An arginine sits on a helix of the target, GlvR, an HTH-type transcriptional regulator from Thomasclavelia ramosa. The starting binder, an antibody Fv, meets it with two tyrosines and two acidic side chains. All structures and binding changes described here are computed, and none is confirmed by experiment.

Target sequence: MLINQLDDEIIKNLSQSELYILHYVYDHPDEVIDMSIQELAKAVAFSSATILRFCKKLNFSGFAEFKFALKQQNKEIANLKKPISSMDSITSLYDDID

Starting design: VH: EVQLQQSGVELVRAGSSVKMSCKASGYTFTDDDMNWVKQRPGQGLEWIGYNYPGDGSTAYNEKFKGKTTLTVDKSSSTAYMQLRSLTSEDSAVYFCARQPEYPKDEGKRYWGQGTTLTVSS VL: DIQMTQIPSSLSASLGDRVSISCRASQDISGNLNWYQQKPDGTIKLLIYFADELQSGVPSRFSGSGSGTDYSLTISNLEQEDIATYFCQQEESLPLTFGGGTKLEIK

Predicted complex (target, then binder):
């Protein structure tokens, strides 16, 4: 499930702290994928337990699974935003040639 | 000062149900998760699940789905765990444990004193 | 589920000794690991959170270390009050899971 495409039902069931975490993730998607749960906890001013509850409500078993999904979403969004331009840019469009 | 006061020793017959309590004081009950943990004699600790009193949401260890129901009463700041269809495998000490919502409180994880459950044939 | 393997299961040492307890996770938990002490009367308290953060009021002779899948609790200058069972616990994913425990006795 893409994090940007969450059902309204899931969003309605989030607590205020969990909504804040979601908002932070929307605003910092490339930074969050490189954070530990401790680093995110400090950044959002909520505990690791609160972040874990947030992940559970989004149907992830934990923060590592959540980050993997976010990383895949970020990659897909980046690919959709790449301009089609000169030959010099072609390699960047085909990031996973291997 | 955070305190988690658990209900007393329970001696019950196999096949029946029991509901034990964990009364919280010294913090805002609706801010934090209330976790439940099982300890059988000579065995380690098993996480049962949590109830978040702020919105009533729960998470359960799959092993305990169907066996347990976690509820809260916000007006009395009390968490409850019900165990059903009791067998001798359910004889254990059960702990409640607070998981704080805020990072400043990460080191303030408090445990109740435990409730000893003995299930007789 | 993340399995937590704790070694040794029991430990006997002398007053003043330095001991270490090992905890290994079946997958990377990125330092999201707690250490608990259970006294003989059954009471449980937190010693260490986030692998190496000492809980307020816990003596500095307790320390934690590790990363990835491998973690340890070290107790220096053992005192009589350190007789207890010690548990590690991961908080990276649900279900939360504990190590099997280490029963510490003083000779």
């Amino acid at each position: 499930m893409l994090i940007n495409q969450l059902d309204d039902e899931i969003i309605k069931n989030l607590s205020q702290s969990e909504l804040y975490i979601l908002h932070y993730v929307y605003d910092h998607p490339d930074e969050v994928i490189d954070m530990s749960i401790q680093e995110l906890a400090k950044a959002v001013a909520f505990s690791s337990a609160t972040i874990l509850r947030f992940c559970k409500k989004l149907n992830f078993s934990g923060f590592a699974e959540f980050k993997f999904a976010l990383k895949q979403q970020n990659k897909e969004i980046a690919n959709l935003k790449k301009p089609i331009s000169s030959m010099d840019s072609i390699t960047s469009l085909y990031d996973d040639i291997d | 000062e955070v305190q988690l006061q658990q209900s007393g020793v329970e001696l019950v017959r196999a096949g029946s149900s029991v509901k034990m309590s964990c009364k919280a004081s010294g913090y805002t009950f609706t801010d934090d998760d209330m976790n439940w943990v099982k300890q059988r004699p000579g065995q380690g600790l098993e996480w049962i699940g949590y109830n978040y009193p702020g919105d009533g949401s729960t998470a359960y260890n799959e092993k305990f789905k169907g066996k347990t129901t976690l509820t809260v009463d916000k007006s009395s700041s009390t968490a409850y765990m019900q165990l059903r269809s009791l067998t001798s495998e359910d004889s254990a000490v059960y702990f409640c444990a607070r998981q704080p919502e805020y990072p400043k409180d990460e080191g303030k994880r408090y445990w109740g004193q435990g409730t000893t459950l003995t299930v007789s044939s | 589920d993340i399995q937590m393997t704790q070694i040794p299961s029991s430990l006997s040492a002398s007053l003043g000794d330095r001991v270490s307890i090992s905890c290994r996770a079946s997958q990377d938990i990125s330092g999201n690991l707690n250490w608990y002490q259970q006294k003989p009367d059954g009471t449980i308290k937190l010693l260490i959170y986030f692998a190496d953060e000492l809980q307020s009021g816990v003596p500095s002779r307790f320390s934690g270390s590790g990363s990835g899948t491998d973690y340890s609790l070290t107790i220096s200058n053992l005192e009589q009050e350190d007789i207890a069972t010690y548990f590690c616990q991961q908080e990276e994913s649900l279900p939360l899971t504990f190590g099997g425990g280490t029963k510490l006795e003083i000779k």

Numbering runs sequentially along each chain. Binder residues are marked heavy or light, and all others belong to the target. Each mutant is built on the current lead, initially the starting design, and compared with it.

## Heavy 100, 101 and 109

Problem: In CDR-H3, heavy Pro100 hydrogen-bonds to Ser47 through its backbone, and heavy Arg109 grazes Ser48. Heavy Glu101 forms a salt bridge with Arg53 and hydrogen bonds with Ser17, Ser47 and Thr50. Do heavy P100S, E101F and R109S make a better binder?

Solution: No, a far poorer one is predicted, with no reliable pose. Losing the salt bridge may contribute, but the three edits cannot be separated.

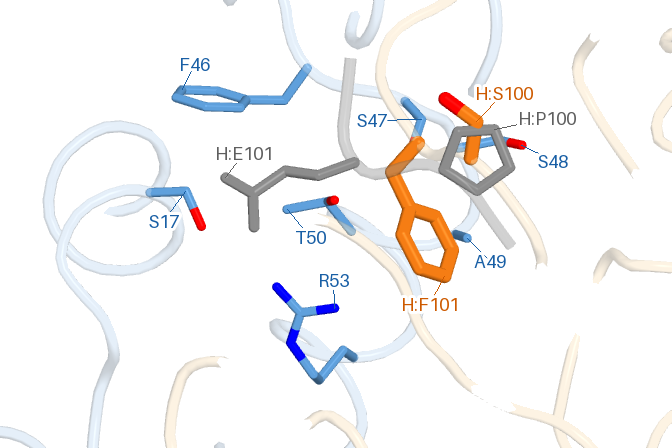
Heavy E101F and P100S laid onto the earlier pose near Ser47, Thr50 and Arg53, with old side chains gray, new ones orange and target residues blue. In every panel, a dashed line is a polar contact in that particular model; the text counts only contacts that most of the models share.

## Heavy 106 and 109, light 96

Problem: Heavy Glu106 hydrogen-bonds to the side chain and backbone of Ser48. Heavy Arg109 brushes Ser48, and light Leu96 brushes Leu52. Can heavy E106V and R109F with light L96G be regarded as beneficial?

Solution: No, they are predicted to be detrimental. The valine only grazes Ser47, and the other two make no lasting contact. Ser48 probably misses its polar partner.

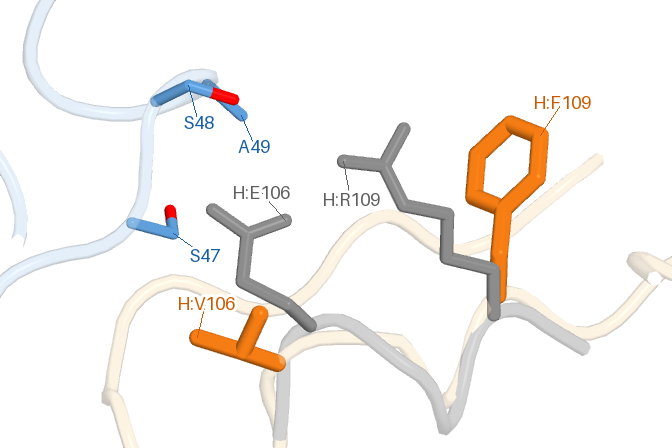
Heavy E106V and R109F beside Ser47, Ser48 and Ala49.

## Heavy 57 and 106, light 94

Problem: Heavy Ser57 lies at the edge of Arg53 and Lys57, and heavy Glu106 holds Ser48. Light Leu94, in CDR-L3, rests on Leu52 and Lys56 and pairs backbones with Ser61. Do heavy S57A and E106R with light L94Q leave binding intact?

Solution: No, predicted binding is severely impaired, and the pose is uncertain. Reversing a charge and making a hydrophobic contact polar could both be costly.

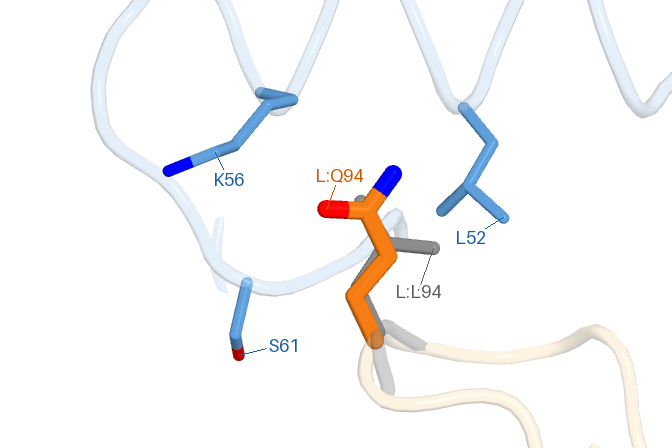
Light L94Q laid onto the earlier pose near Leu52, Lys56 and Ser61.

## Heavy 50, light 94 and 96

Problem: Heavy Tyr50 lies against Arg53, while light Leu94 covers Leu52 and light Leu96 just reaches it. What would you anticipate from heavy Y50Q with light L94T and L96F?

Solution: A steep predicted decline. The phenylalanine settles on Leu52, but the glutamine leaves Arg53 and the threonine only skims Lys56 and Ser61. Light Glu92 also loses its backbone bond to Phe63. One added contact apparently cannot offset these losses.

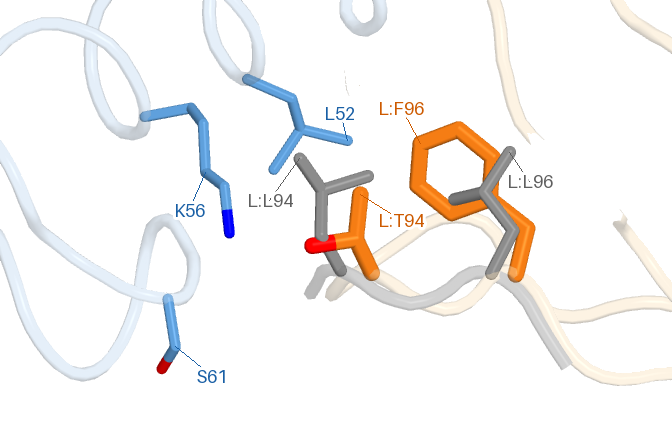
Light L94T and L96F beside Leu52, Lys56 and Ser61.

## Heavy 55

Problem: Heavy Asp55, in CDR-H2, forms a salt bridge with Lys57 but sits near the like-charged Glu18. Does heavy D55N help or harm?

Solution: It greatly harms predicted binding, leaving no dependable pose. Asparagine keeps the shape and removes the charge, so attraction to Lys57 seems to outweigh repulsion from Glu18.

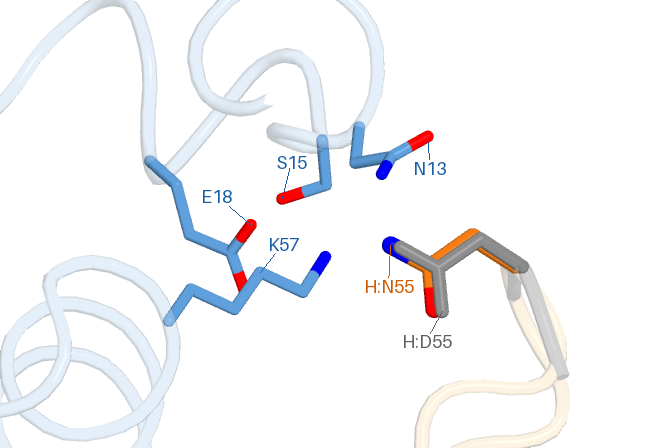
Heavy D55N laid onto the earlier pose near Glu18 and Lys57.

## Heavy 33 and 52, light 94

Problem: Heavy Asp33, in CDR-H1, forms a salt bridge with Arg53. Heavy Tyr52 leans on that arginine, and light Leu94 on Leu52 and Lys56. Is a mutant with heavy D33N and Y52E plus light L94R a better binder?

Solution: No, it is predicted to be much poorer, and its placement is unresolved. Two partners of Arg53 change while a positive charge arrives near Lys56, and any of these could matter.

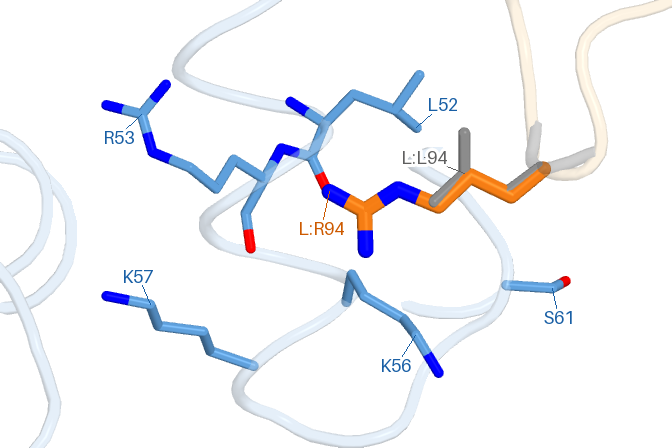
Light L94R laid onto the earlier pose near Leu52, Arg53 and Lys56.

## Light 94

Problem: Light Leu94 touches Leu52, Lys56 and the backbone of Ser61. Is light L94R beneficial on its own?

Solution: No, it is strongly detrimental in the prediction, and no pose can be trusted. Arginine probably suits neither the hydrophobic Leu52 nor the positive Lys56. This edit alone could account for the previous result.

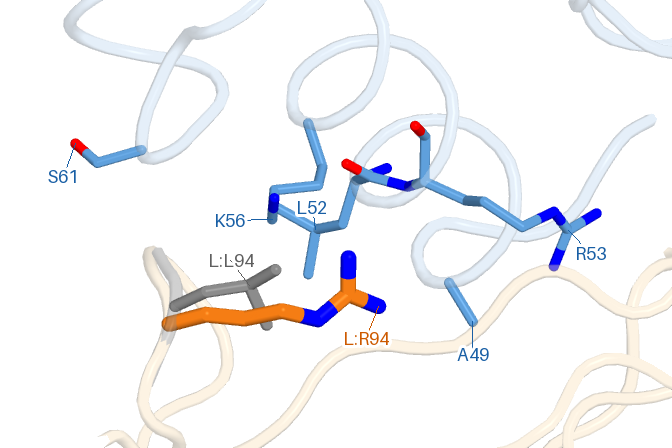
Light L94R among Leu52, Lys56 and Ser61.

## Heavy 102 and 103, light 91

Problem: Heavy Tyr102 rests on Phe46, and heavy Pro103 on Ala45 and Phe46. Light Glu91 skims Ser48, Ala49 and Leu52. Does binding survive heavy Y102R and P103V with light E91D?

Solution: Yes, and it is predicted to improve, so all three edits enter the current lead. The arginine stays on Phe46, and the aspartate remains peripheral. The valine additionally reaches Ala41 and forms a backbone hydrogen bond with Ala45. Unlike proline, valine has an amide hydrogen to donate, which may explain the gain, although no edit is tested alone.

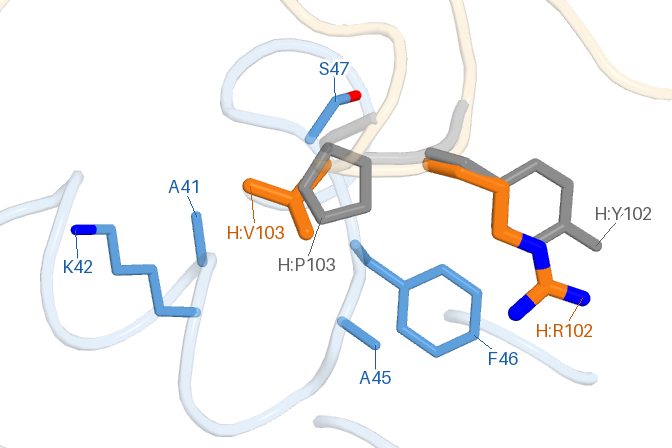
Heavy P103V and Y102R beside Ala41, Ala45 and Phe46.

## Heavy 52, 101 and 102

Problem: Heavy Tyr52 contacts Ser15 and Arg53, heavy Glu101 pairs with Arg53, and heavy Arg102 lies on Phe46. What should we expect from heavy Y52H, E101L and R102Y?

Solution: A large drop in predicted binding. The histidine keeps Arg53 and the tyrosine keeps Phe46, but leucine cannot form the salt bridge. The pose shifts, and heavy Val103 loses its bond to Ala45. The missing charge is a plausible cause.

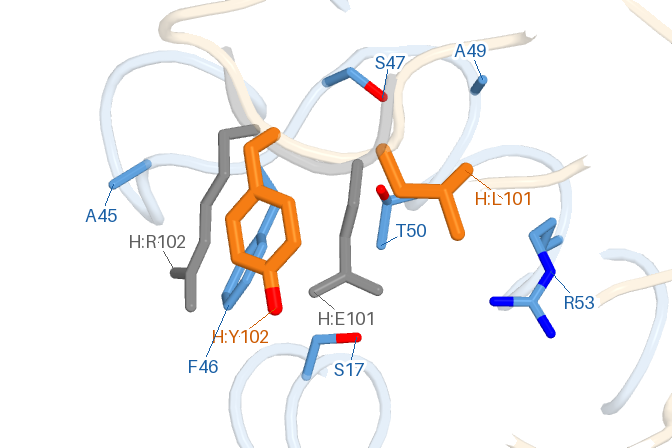
Heavy E101L and R102Y near Phe46, Thr50 and Arg53.

## Heavy 106

Problem: Heavy Glu106 sits against Ser47 and Ser48, hydrogen-bonding to both the side chain and backbone of Ser48. Is heavy E106Q a help or a harm?

Solution: A harm, by prediction. Glutamine only brushes Ser47, and a hydrogen bond from heavy Arg109 to Ser48 also disappears. New polar contacts with Ser17 and Lys42 do not compensate. Ser48 seems to favor a carboxylate, a stronger acceptor than an amide.

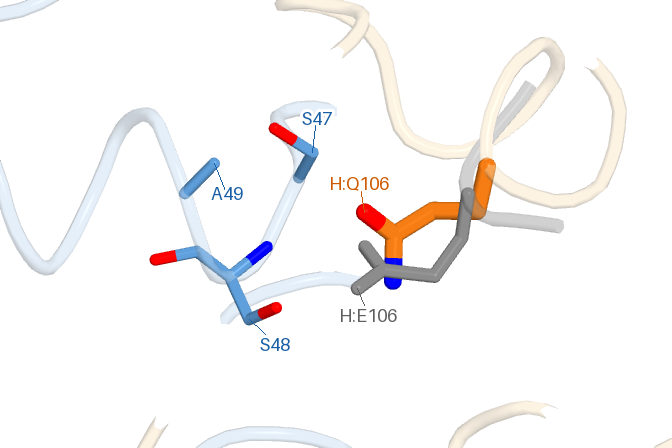
Heavy E106Q beside Ser47 and Ser48.

## Heavy 101

Problem: Heavy Glu101 lies on Phe46 and Thr50, binds Ser47 and Thr50 through its backbone, and pairs with Arg53. Does heavy E101W give a better binder?

Solution: No, the modelled binder is far poorer. The backbone bonds survive, but the salt bridge goes, and heavy Arg102 and Val103 lose touch with Phe46. As with phenylalanine and leucine, an uncharged, hydrophobic side chain seems ill suited beside Arg53.

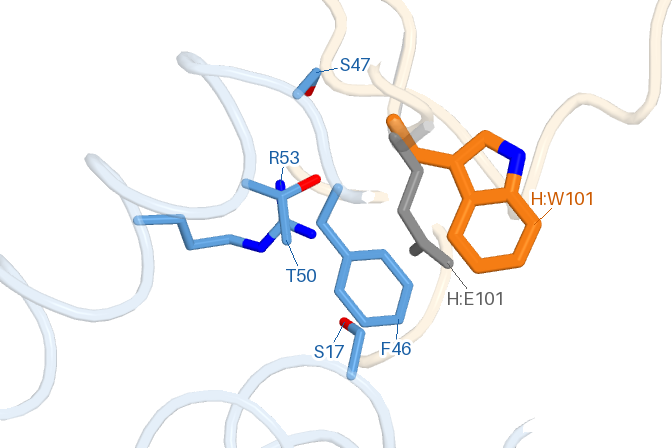
Heavy E101W near Phe46, Ser47 and Arg53.

## Light 32

Problem: Light Asn32, in CDR-L1, rests on Ile37. Can light N32T be considered beneficial?

Solution: Yes, a benefit is predicted, and the edit joins the current lead. Threonine also rests on Ile37, while light Glu53 loses a hydrogen bond to Gln38. The contacts do not explain the gain, though a methyl group may suit isoleucine better than an amide does.

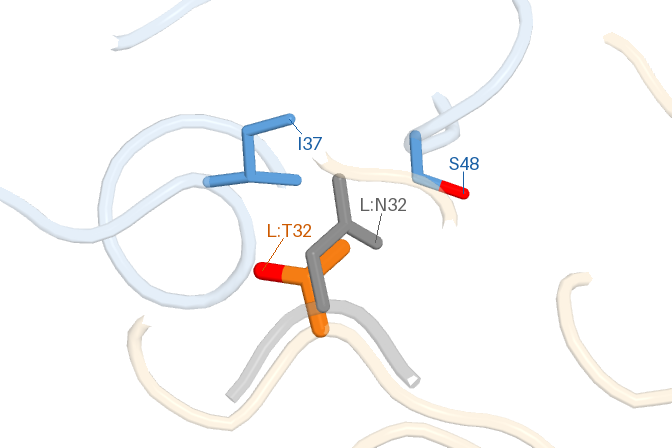
Light N32T near Ile37 and Ser48.

## Heavy 33

Problem: Heavy Asp33 lies against Arg53 and forms a salt bridge with it. Does heavy D33H leave binding intact?

Solution: No, it impairs computed binding. Histidine touches Ala49 and hydrogen-bonds to Arg53, but a largely neutral ring is probably a weak substitute for the charge pair.

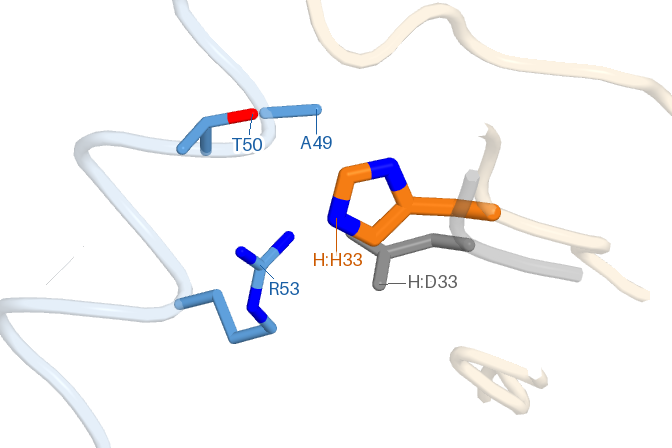
Heavy D33H beside Ala49 and Arg53.

## Heavy 100, light 50 and 94

Problem: The backbone of heavy Pro100 binds Ser47. Light Phe50, in CDR-L2, covers Gln38 and Ser48, and light Leu94 covers Leu52 and Lys56. What outcome would you anticipate from heavy P100I with light F50P and L94E?

Solution: A sharp predicted decline. Isoleucine retains the backbone bond, but proline gives up Ser48 and glutamate gives up Leu52, forming no salt bridge with Lys56. Heavy Val103 also loses Ala41 and its bond to Ala45. Reduced packing is a likely contributor.

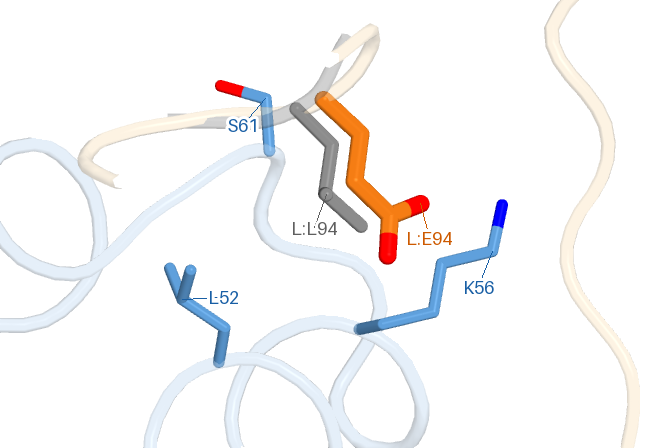
Light L94E beside Leu52, Lys56 and Ser61.

## Heavy 52

Problem: Heavy Tyr52 lies against Arg53. Put plainly, does heavy Y52E help or harm?

Solution: It is predicted to harm. Glutamate touches Arg53 without forming a salt bridge, and heavy Glu101 loses its own. A third acid may disturb the arrangement around the arginine, where an aromatic ring packs without competing.

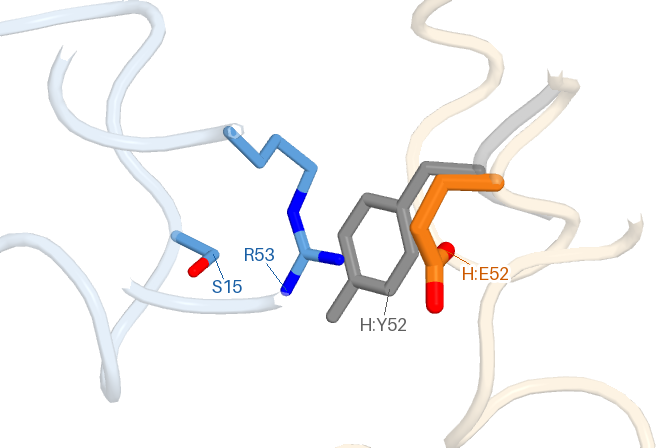
Heavy Y52E near Ser15 and Arg53.

## Heavy 109

Problem: In the current lead, heavy Arg109 hydrogen-bonds to Ser48. Is the heavy R109Y mutant the better binder?

Solution: No, it is expected to be much poorer. Tyrosine makes no persistent target contact, and light Ser93 loses its bond to Ser61. Arginine's long, flexible side chain probably reaches Ser48 in a way the ring cannot.

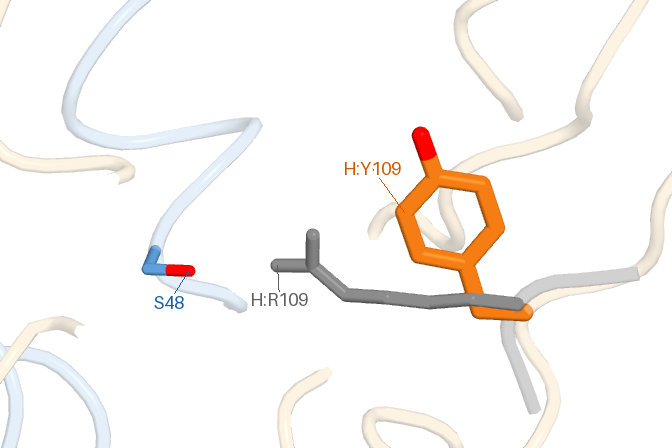
Heavy R109Y with Ser48.

## Heavy 102 and 109, light 50

Problem: Heavy Arg102 rests on Phe46, heavy Arg109 binds Ser48, and light Phe50 spans Gln38 and Ser48. Are heavy R102M and R109Q with light F50H beneficial?

Solution: No, the prediction is detrimental. Methionine keeps Phe46, but glutamine has no stable contact and histidine keeps only Gln38. Leaving Ser48 with two fewer partners may be the cost.

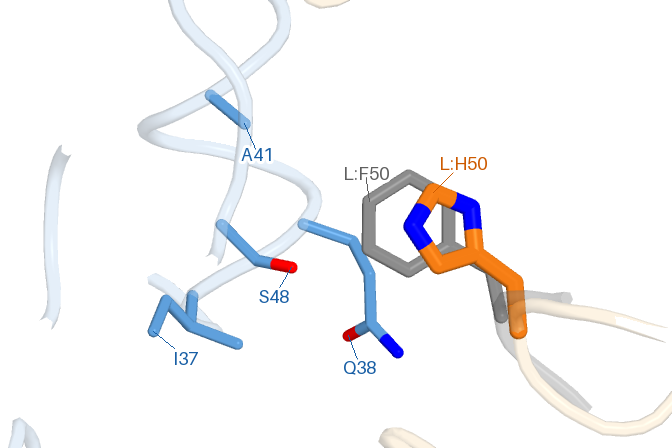
Light F50H near Gln38 and Ser48.

## What the target wants

The best design carries heavy Y102R and P103V with light E91D and N32T. It is predicted to bind far better than the start, with a confidently modelled interface.

Final design: VH: EVQLQQSGVELVRAGSSVKMSCKASGYTFTDDDMNWVKQRPGQGLEWIGYNYPGDGSTAYNEKFKGKTTLTVDKSSSTAYMQLRSLTSEDSAVYFCARQPERVKDEGKRYWGQGTTLTVSS VL: DIQMTQIPSSLSASLGDRVSISCRASQDISGTLNWYQQKPDGTIKLLIYFADELQSGVPSRFSGSGSGTDYSLTISNLEQEDIATYFCQQDESLPLTFGGGTKLEIK

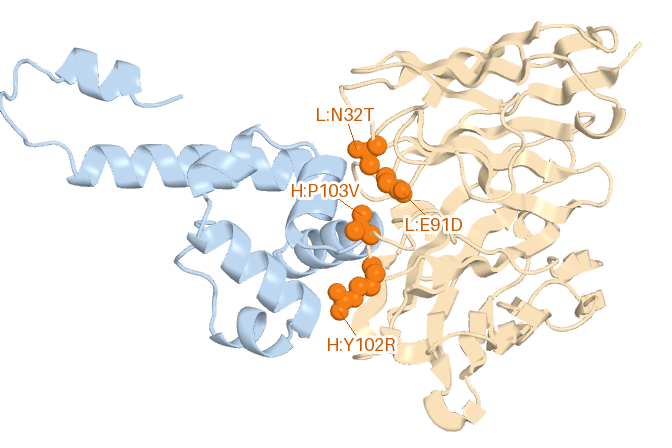
The final complex, with the target pale blue, the binder pale orange and side chains that differ from the start as orange spheres.

The predictions favor acids at heavy 33 and 101 for Arg53, with tyrosines at heavy 50 and 52 alongside, and an acid at heavy 55 for Lys57. Ser48 is best served by hydrogen bonds from heavy Glu106 and Arg109, joined in the final model by light Asp91, with light Phe50 packed beside it.

Nonpolar contacts are favored from light Leu94 to Leu52 and from light Thr32 to Ile37. Heavy Val103 fits against Ala41, Ala45 and Phe46, although its benefit is seen only alongside two other edits. Backbone hydrogen bonds tie CDR-H3 to Ala45 and Ser47, and CDR-L3 to Ser61 and Phe63.

The predictions argue against neutralizing the acids at heavy 33, 55, 101 and 106, even with a similar amide. They also disfavor another acid at heavy 52, a polar or charged residue at light 94, and replacing the arginine at heavy 109.